User: What surface does this antibody Fv cover on its target, an OmpR/PhoB-type domain-containing protein from Pseudonocardiales?

Target sequence: MWVVGEVPNFGVLGVIRVQVGAALIDVGHARQRCVLAALLVEPNRPVSVDLLIERVWGERPPTRARGTLYGYLHRLRQALAGVGAEIRRGGGGYVLEVDEESVDLLL

Starting Fv: VH: QVQLVETGGGLVQPGGSLRLSCEASEITLSDYQMTWVRQAPGKGLEWVSLIQIEEPPALSDSLKGRFTVSRDNSKNTMNLEMNSLRAGDTAVYYCAREFFEGDGALDVWGQGTTVTVSS VL: AIQLTQSPSSLSASVGDRVTITCQATHDIRAEMNWYQQKPGKAPKLLIYDTSTLHTGVPSRFSGSGFGTTFTFTISSLQPEDIATYFCHQAYDDFSIFGPGTKVEIK

Modelled complex:
């Protein structure tokens, strides 16, 4: 279900999507979208690197999980450039700064 | 089209040194994780090193202490410094880019530069 | 450290034949297998990433499957231009590790 507005819409039901007006923003593949989803569950609050790793890979992450995660975050920042949302380092982790009314958190 | 071009290969004596460079066009290298891979004559592909985003570079365990990898953002290049070269380092050296949709998959490769270590 | 094996090491087949190559990992890498084609004197070319996803421009006769430690690469109908060496590859754990390669020839 979409919430249509004049600001970005972030859909977390089913496939993770970002929409600004009629334009669908490409936020990358499944694990990259998983990182975005983890940040969207806690908008405007820090999510630790360790928690992000756990949400992407569970209890047994691969050796290069940290480097891979930083790659996802870098690409997500590029995808969200100019969208009115920003991924920022802070609080021992990462924060998605976004208007909470643009986040489609149903159920 | 994105292109990667390796330079700096050549003939060198055992114990010698070489510096390889990988120059990218149409992308900014610092936006990607970048890899060196080598292939000895008639052999398979062997990972050499990785430049990561916000993590230290990684090198194959067998090459630590002899090789170093670095990035020069002002020249948009990745570099491999090879020291104490041995016959077993004879190979074609490729630089490659990690594909953003496939973690660790290498979607763009250079043509390779040949390093020959012989007495 | 993780290792990859491939079987067979080489094969010969006729044009139109189905060709199957198996790659085995010593450790669980989930669905993180990649496949490359290398023709003599050329750099490798990415065919498949994330086990089964075709890279852009790769013909649909190429496919991949598997999960965990055993992965399969298939050419459904071998063509003359498919003469090459095929490598499996993972970068999920222990950074980048390649299989030893499978040489494919036409009878």
């Amino acid at each position: 279900m979409w919430v249509v507005g004049e600001v970005p819409n972030f859909g977390v039901l089913g496939v993770i999507r970002v929409q600004v007006g009629a334009a669908l923003i490409d936020v990358g593949h499944a694990r990259q979208r998983c990182v975005l989803a983890a940040l969207l569950v806690e908008p405007n609050r820090p999510v630790s690197v360790d928690l992000l790793i756990e949400r992407v890979w569970g209890e047994r992450p691969p050796t290069r999980a940290r480097g891979t995660l930083y790659g996802y975050l870098h690409r997500l920042r590029q995808a969200l450039a100019g969208v009115g949302a920003e991924i920022r380092r802070g609080g021992g982790g990462y924060v998605l700064e976004v208007d909470e009314e643009s986040v489609d958190l149903l159920l | 089209q994105v292109q990667l071009v390796e330079t700096g290969g050549g003939l060198v004596q055992p114990g010698g040194s070489l510096r390889l460079s990988c120059e990218a066009s149409e992308i900014t290298l610092s936006d990607y994780q970048m890899t060196w891979v080598r292939q000895a004559p008639g052999k398979g592909l062997e990972w050499v090193s990785l430049i990561q985003i916000e993590e230290p570079p990684a090198l194959s365990d067998s090459l630590k202490g002899r090789f170093t990898v670095s990035r020069d953002n002002s020249k948009n290049t990745m570099n491999l410094e090879m020291n104490s070269l041995r016959a077993g380092d004879t190979a074609v050296y490729y630089c490659a880019r990690e594909f953003f949709e496939g973690d660790g998959a290498l979607d763009v490769w250079g043509q390779g530069t040949t390093v020959t270590v012989s007495s | 450290a993780i290792q990859l094996t491939q079987s067979p090491s080489s094969l010969s087949a006729s044009v139109g034949d189905r060709v199957t190559i198996t790659c085995q990992a010593t450790h669980d890498i989930r669905a993180e297998m990649n496949w490359y084609q290398q023709k003599p004197g050329k750099a490798p070319k990415l065919l498949i990433y994330d086990t089964s996803t075709l890279h852009t421009g790769v013909p649909s006769r190429f496919s991949g499957s598997g999960f965990g430690t055993t992965f399969t690469f298939t050419i459904s109908s071998l063509q003359p231009e498919d003469i090459a060496t095929y490598f499996c590859h993972q970068a999920y754990d222990d950074f980048s590790i390649f299989g030893p390669g499978t040489k494919v020839e036409i009878k």

Reply: It covers a helical face bearing Tyr70, Tyr72 and His74, plus Arg31 and the stretch from Trp57 to Arg64. All structures and effects here are computed by structure prediction, not measured. Numbering is sequential along each chain, and residues without a chain label are the target's.

User: Light-chain Ala91 only grazes Arg64. True or false: p.Ala91Val strengthens binding.

Reply: False; predicted binding gets weaker. Valine rests against Arg64, but the antibody repositions and heavy-chain Asp103 loses Tyr72. The branched side chain may be too bulky here.

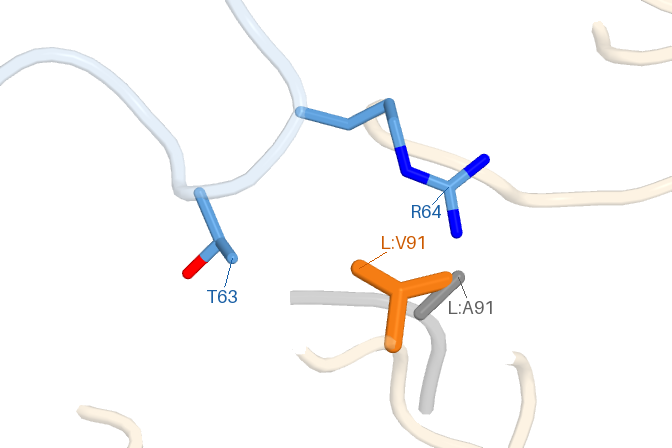
Light-chain p.Ala91Val near Thr63 and Arg64, with the old side chain gray (overlaid on the new pose), the new one orange and target residues blue. Only one of the repeated predictions is pictured each time, with dashes for its possible hydrogen bonds; the text counts only contacts that most of the models share.

User: Light-chain Arg30 hydrogen-bonds to the Trp57 and Arg60 backbones, and light-chain Tyr92 lies against Trp57 and Pro62. Do p.Arg30Ser and p.Tyr92Phe together improve on the working design, still the starting Fv?

Reply: No, predicted binding declines. Phenylalanine keeps Pro62 and bonds to Thr63 backbone to backbone, but serine loses touch with the target. Its short reach may matter, though this step cannot separate the swaps.

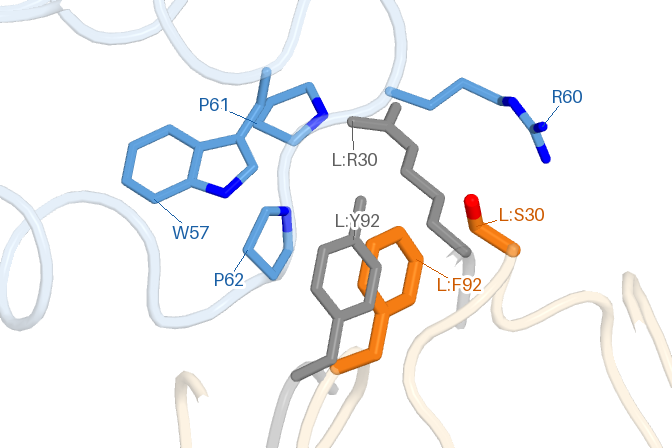
Light-chain p.Arg30Ser and p.Tyr92Phe near Trp57, Arg60 and Pro62.

User: Light-chain Glu32 forms a salt bridge with Arg31. Is binding impaired by p.Glu32Tyr?

Reply: Not at all; it is predicted to be enhanced, and the swap joins the working design. Tyrosine settles against Trp57 and Pro62, while heavy-chain Gln33 gains a hydrogen bond to Thr68. Covering those nonpolar rings probably outweighs the lost charge pair.

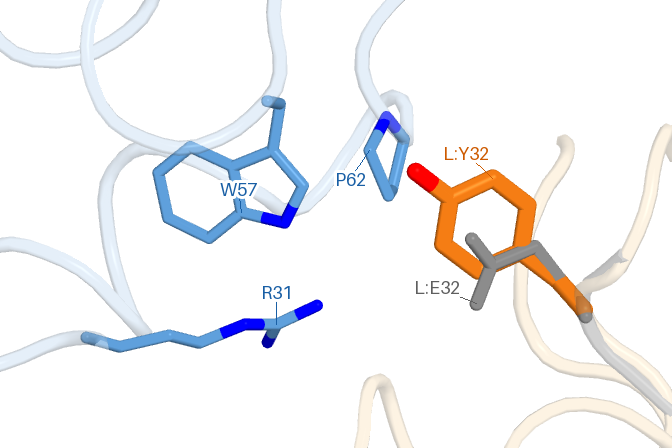
Light-chain p.Glu32Tyr near Arg31, Trp57 and Pro62.

User: Heavy-chain Phe99 makes no lasting contact with the target. True or false: p.Phe99Tyr strengthens binding.

Reply: False; predicted binding is essentially unchanged. Tyrosine also stays clear, so its hydroxyl apparently finds no target partner.

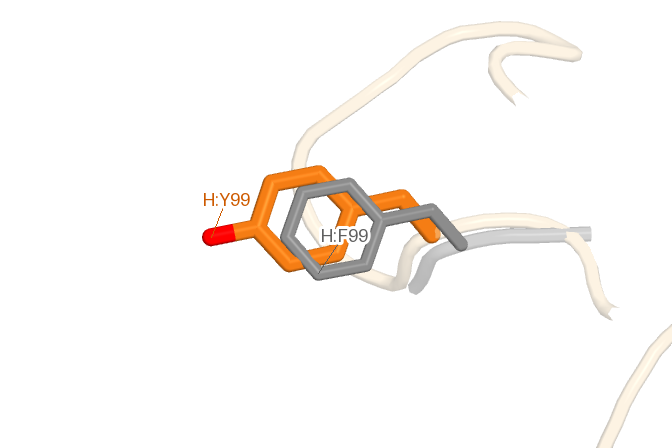
Heavy-chain p.Phe99Tyr, with no target residue close enough to draw.

User: Heavy-chain Asp31 hydrogen-bonds to His74, Arg75 and Gln78. Light-chain Tyr92 now lines Pro61 and Pro62 and bonds to Arg60 and Thr63. Do p.Asp31Asn and p.Tyr92Arg, respectively, improve on the working design?

Reply: No, modelled binding declines. Asparagine keeps every contact, but arginine leaves the prolines for Thr63 and Arg64, and the antibody sits differently. The lost ring is the likelier cause, though neither swap is isolated.

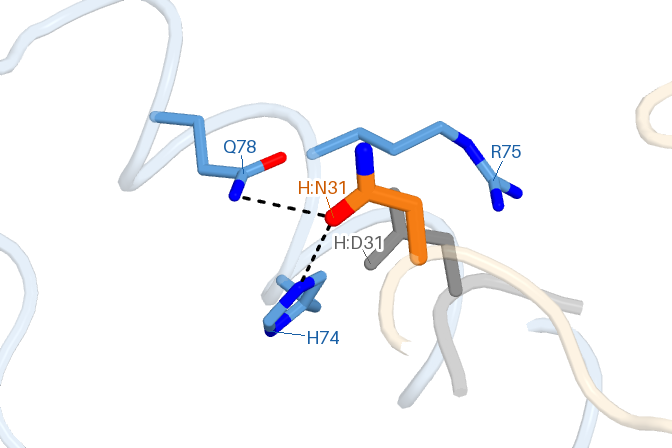
Heavy-chain p.Asp31Asn near His74, Arg75 and Gln78.

User: Heavy-chain Gly104 just brushes Arg64. Is binding impaired by p.Gly104Glu?

Reply: No, it is predicted to be preserved, and the working design stands. Glutamate forms a salt bridge with Arg64, but heavy-chain contacts with Arg66, Gly67 and Thr68 disappear, perhaps cancelling the gain.

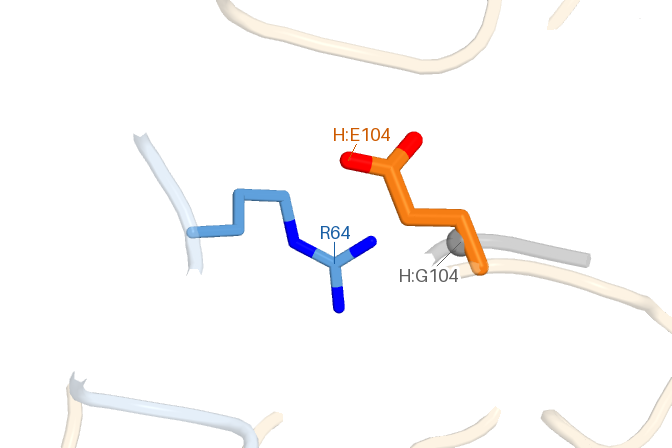
Heavy-chain p.Gly104Glu near Arg64.

User: Heavy-chain Glu101 hydrogen-bonds to His29 and, through its backbone, to Arg31. True or false: p.Glu101Gln strengthens binding.

Reply: False; computed binding is about the same. Glutamine touches His29 without either bond, suggesting that those bonds and the charge contribute little.

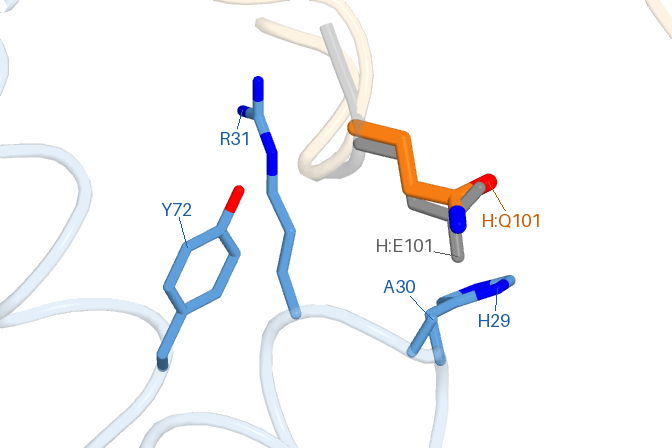
Heavy-chain p.Glu101Gln near His29 and Arg31.

User: Heavy-chain Leu29 and Phe99 both lack stable target contacts. Do p.Leu29Ile and p.Phe99Tyr together beat the working design?

Reply: No, predicted binding is on a par. Neither replacement engages the target, which probably explains why these conservative swaps are neutral.

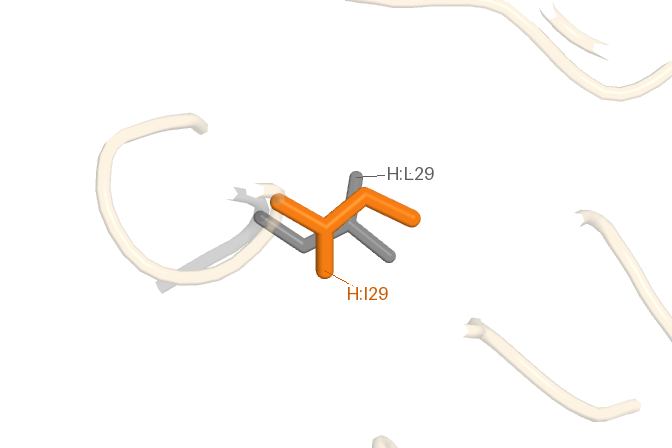
Heavy-chain p.Leu29Ile, with no target residue close enough to draw.

User: Light-chain Asp50 skims Arg31. Is binding impaired by p.Asp50Thr?

Reply: No, it is expected to be preserved, though the swap is not kept. Threonine makes no lasting contact, so the glancing one was probably worth little.

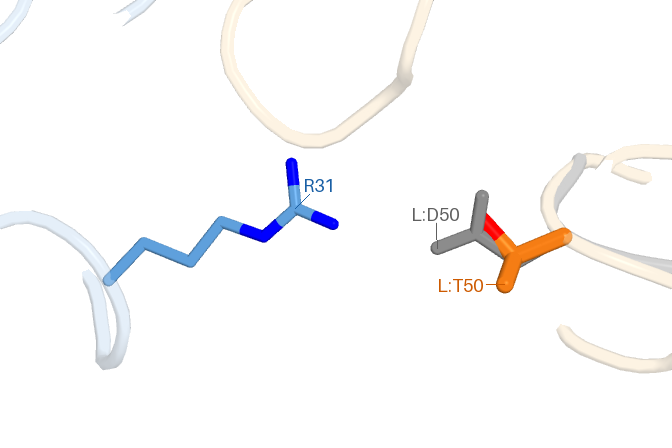
Light-chain p.Asp50Thr near Arg31.

User: Light-chain Tyr92 still lines both prolines and bonds to Arg60 and Thr63. True or false: p.Tyr92Lys strengthens binding.

Reply: False; predicted binding gets much weaker. Lysine touches only Thr63, and heavy-chain contacts with Thr68 and Arg66 go too. A flexible, positive side chain likely cannot replace a ring against prolines in this arginine-rich loop.

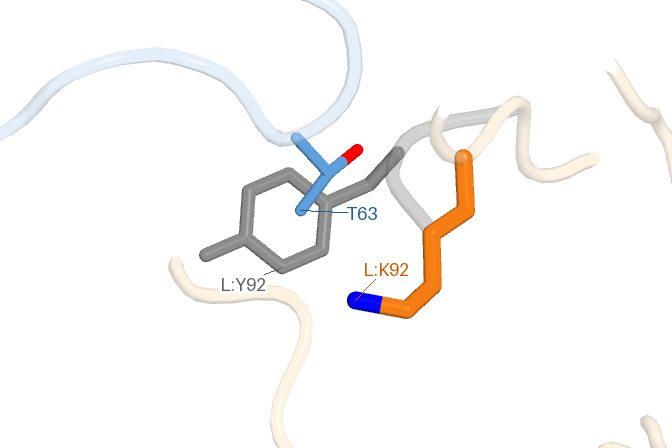
Light-chain p.Tyr92Lys near Thr63.

User: Heavy-chain Ile53 leans on Tyr70. Does p.Ile53Gly improve on the working design?

Reply: No, predicted binding declines. Glycine has no side chain to meet Tyr70, presumably leaving a hydrophobic contact unfilled.

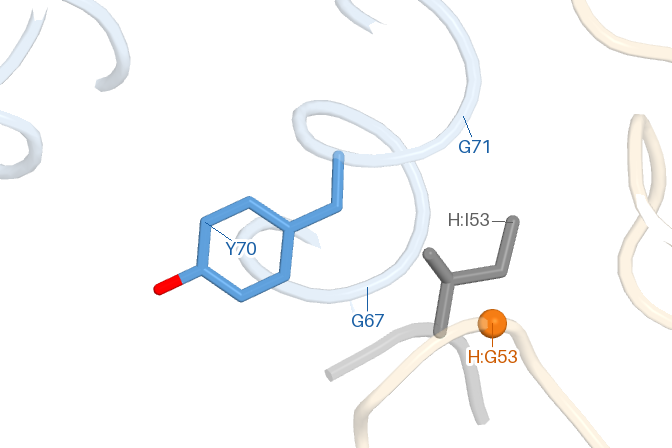
Heavy-chain p.Ile53Gly near Gly67, Tyr70 and Gly71.

User: Heavy-chain Glu98 forms a salt bridge with Arg64, while light-chain Phe95 now has no lasting target contact. Is binding impaired by p.Glu98Asp with p.Phe95Pro?

Reply: Not at all; it is predicted to be enhanced, and both swaps enter the working design. Neither new residue holds the target, but light-chain Asp94 takes over the Arg64 salt bridge and light-chain Asp93 hydrogen-bonds to Thr63. Proline may stiffen their loop, or the shorter acid may free Arg64; neither swap can be credited alone.

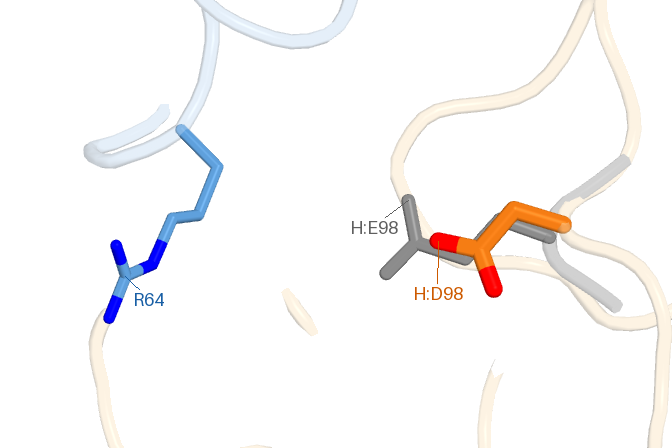
Heavy-chain p.Glu98Asp near Arg64.

User: Heavy-chain Ile53 now touches Tyr70 and Gly71. Light-chain Arg30 bonds to the Glu59 backbone and lies against Arg60, despite their like charges. True or false: p.Ile53Tyr with p.Arg30Tyr strengthens binding.

Reply: False; modelled binding gets weaker. The heavy-chain tyrosine adds a hydrogen bond to His74. The light-chain tyrosine keeps Arg60 but loses Glu59, and light-chain Asp28 loses its Arg60 salt bridge. Those losses may dominate, but either swap could be responsible.

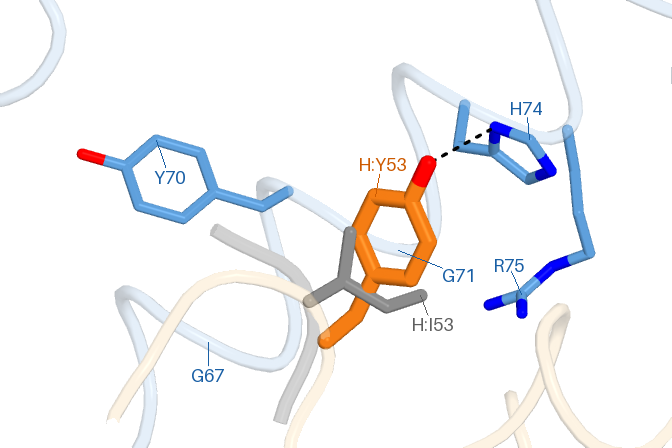
Heavy-chain p.Ile53Tyr near Tyr70, Gly71 and His74.

User: With heavy-chain Ile53 back against Tyr70 and Gly71, does p.Ile53Trp improve on the working design?

Reply: No, predicted binding declines. Tryptophan touches Tyr70 and His74 but not Gly71, and heavy-chain Asp31 no longer rests against His74. With glycine also faring worse, this spot seems to suit a medium-sized side chain.

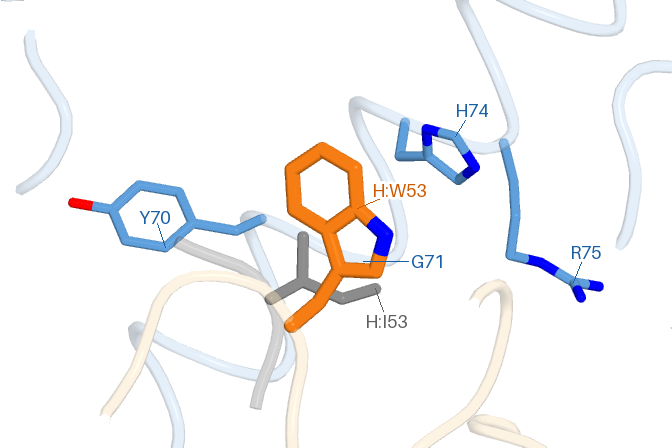
Heavy-chain p.Ile53Trp near Tyr70, Gly71 and His74.

User: Heavy-chain Glu55 lies along Tyr70, and light-chain Arg30 meets Glu59 and Arg60. Is binding impaired by p.Glu55Gly with p.Arg30Lys?

Reply: Yes, impaired, according to the prediction. Lysine keeps both partners, whereas glycine loses Tyr70, as does heavy-chain Ile53. Uncovering that ring plausibly explains the drop, though lysine may contribute.

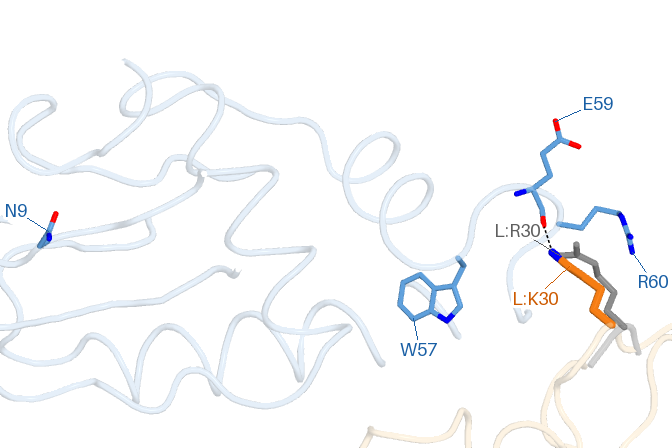
Light-chain p.Arg30Lys near Glu59 and Arg60.

User: Heavy-chain Asp31 bonds to His74 and Arg75, and light-chain Arg30 to the Glu59 backbone. True or false: p.Asp31Ser with p.Arg30Phe strengthens binding.

Reply: False; predicted binding gets weaker. Serine retains only the His74 bond. Phenylalanine touches Arg60 but cannot bond to Glu59, and the salt bridge from light-chain Asp28 again disappears. Losses on either side could account for it.

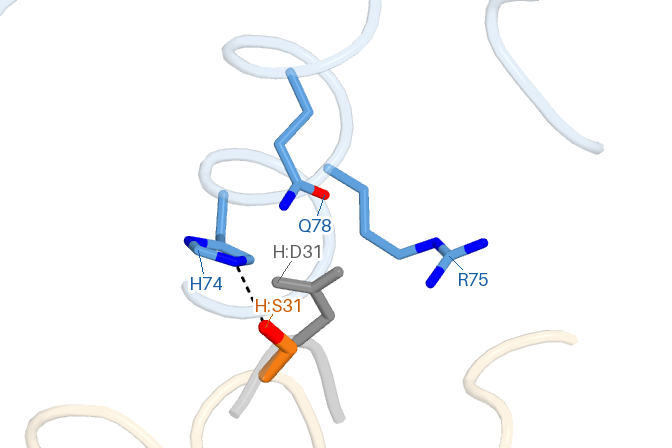
Heavy-chain p.Asp31Ser near His74, Arg75 and Gln78.

User: Heavy-chain Phe100 touches His29, and its backbone bonds to His29 and Tyr72. Does p.Phe100Met improve on the working design?

Reply: No, computed binding is on a par. Methionine keeps the Tyr72 bond and trades His29 for contact with Gly71, Tyr72 and Arg75, apparently an even exchange.

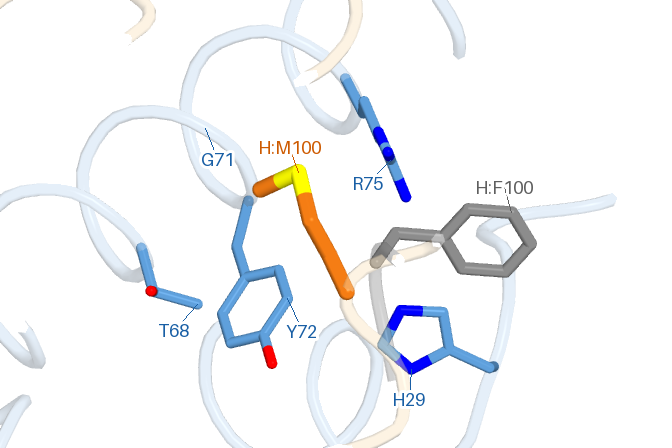
Heavy-chain p.Phe100Met near His29, Gly71, Tyr72 and Arg75.

User: Heavy-chain Gln33 hydrogen-bonds to Thr68. Is binding impaired by p.Gln33Leu?

Reply: Yes, it is predicted to be impaired. Leucine touches Gly67 but has no polar group for Thr68, which likely costs more than the new contact returns.

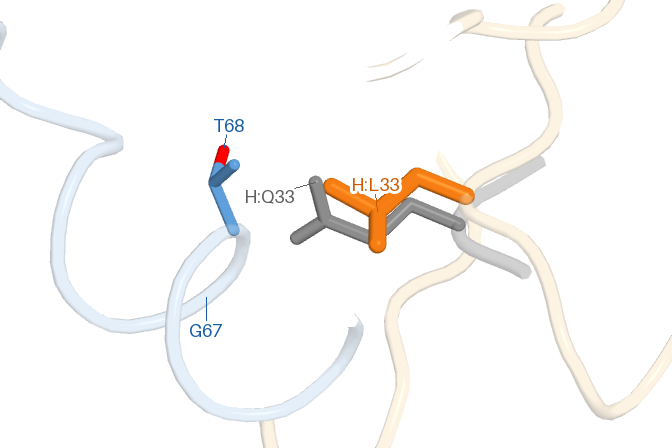
Heavy-chain p.Gln33Leu near Gly67 and Thr68.

User: Which design comes out best overall?

Reply: The one carrying light-chain p.Glu32Tyr and p.Phe95Pro with heavy-chain p.Glu98Asp. Its predicted binding is far better than the starting Fv's, with moderate confidence in the modelled interface.

Final Fv: VH: QVQLVETGGGLVQPGGSLRLSCEASEITLSDYQMTWVRQAPGKGLEWVSLIQIEEPPALSDSLKGRFTVSRDNSKNTMNLEMNSLRAGDTAVYYCARDFFEGDGALDVWGQGTTVTVSS VL: AIQLTQSPSSLSASVGDRVTITCQATHDIRAYMNWYQQKPGKAPKLLIYDTSTLHTGVPSRFSGSGFGTTFTFTISSLQPEDIATYFCHQAYDDPSIFGPGTKVEIK

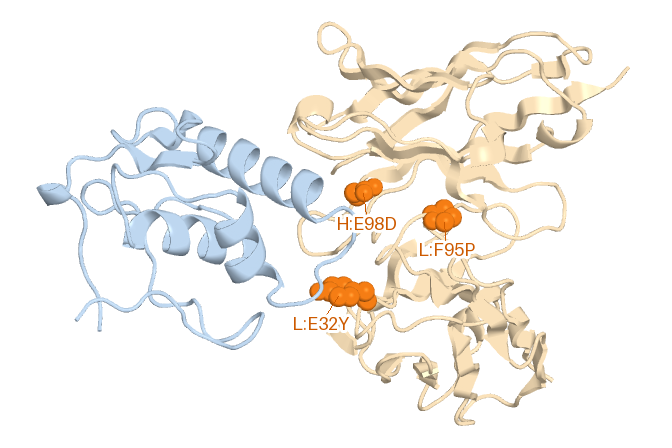
The final complex, with the target pale blue, the binder pale orange and side chains that differ from the start as orange spheres.

User: What does this target want from a binder?

Reply: The predictions favor tyrosines at light-chain 32 and 92, covering Trp57 and Pro62. On the helical face, they favor a medium-sized hydrophobic residue at heavy-chain 53 against Tyr70, and a hydrogen-bonding one at heavy-chain 33 for Thr68. Light-chain Asp28 and Asp94 and heavy-chain Asp103 pair with Arg60, Arg64 and Arg31, respectively, although an extra salt bridge does not guarantee a gain.

Light-chain Arg30 and heavy-chain Asp31 and Glu55 look worth keeping, on the weaker evidence of paired swaps. Heavy-chain 99, 100, 101 and 104 and light-chain 50 tolerate the replacements tried. The predictions argue against positive charge at light-chain 92, added bulk at light-chain 91, leucine at heavy-chain 33, and glycine or a large ring at heavy-chain 53.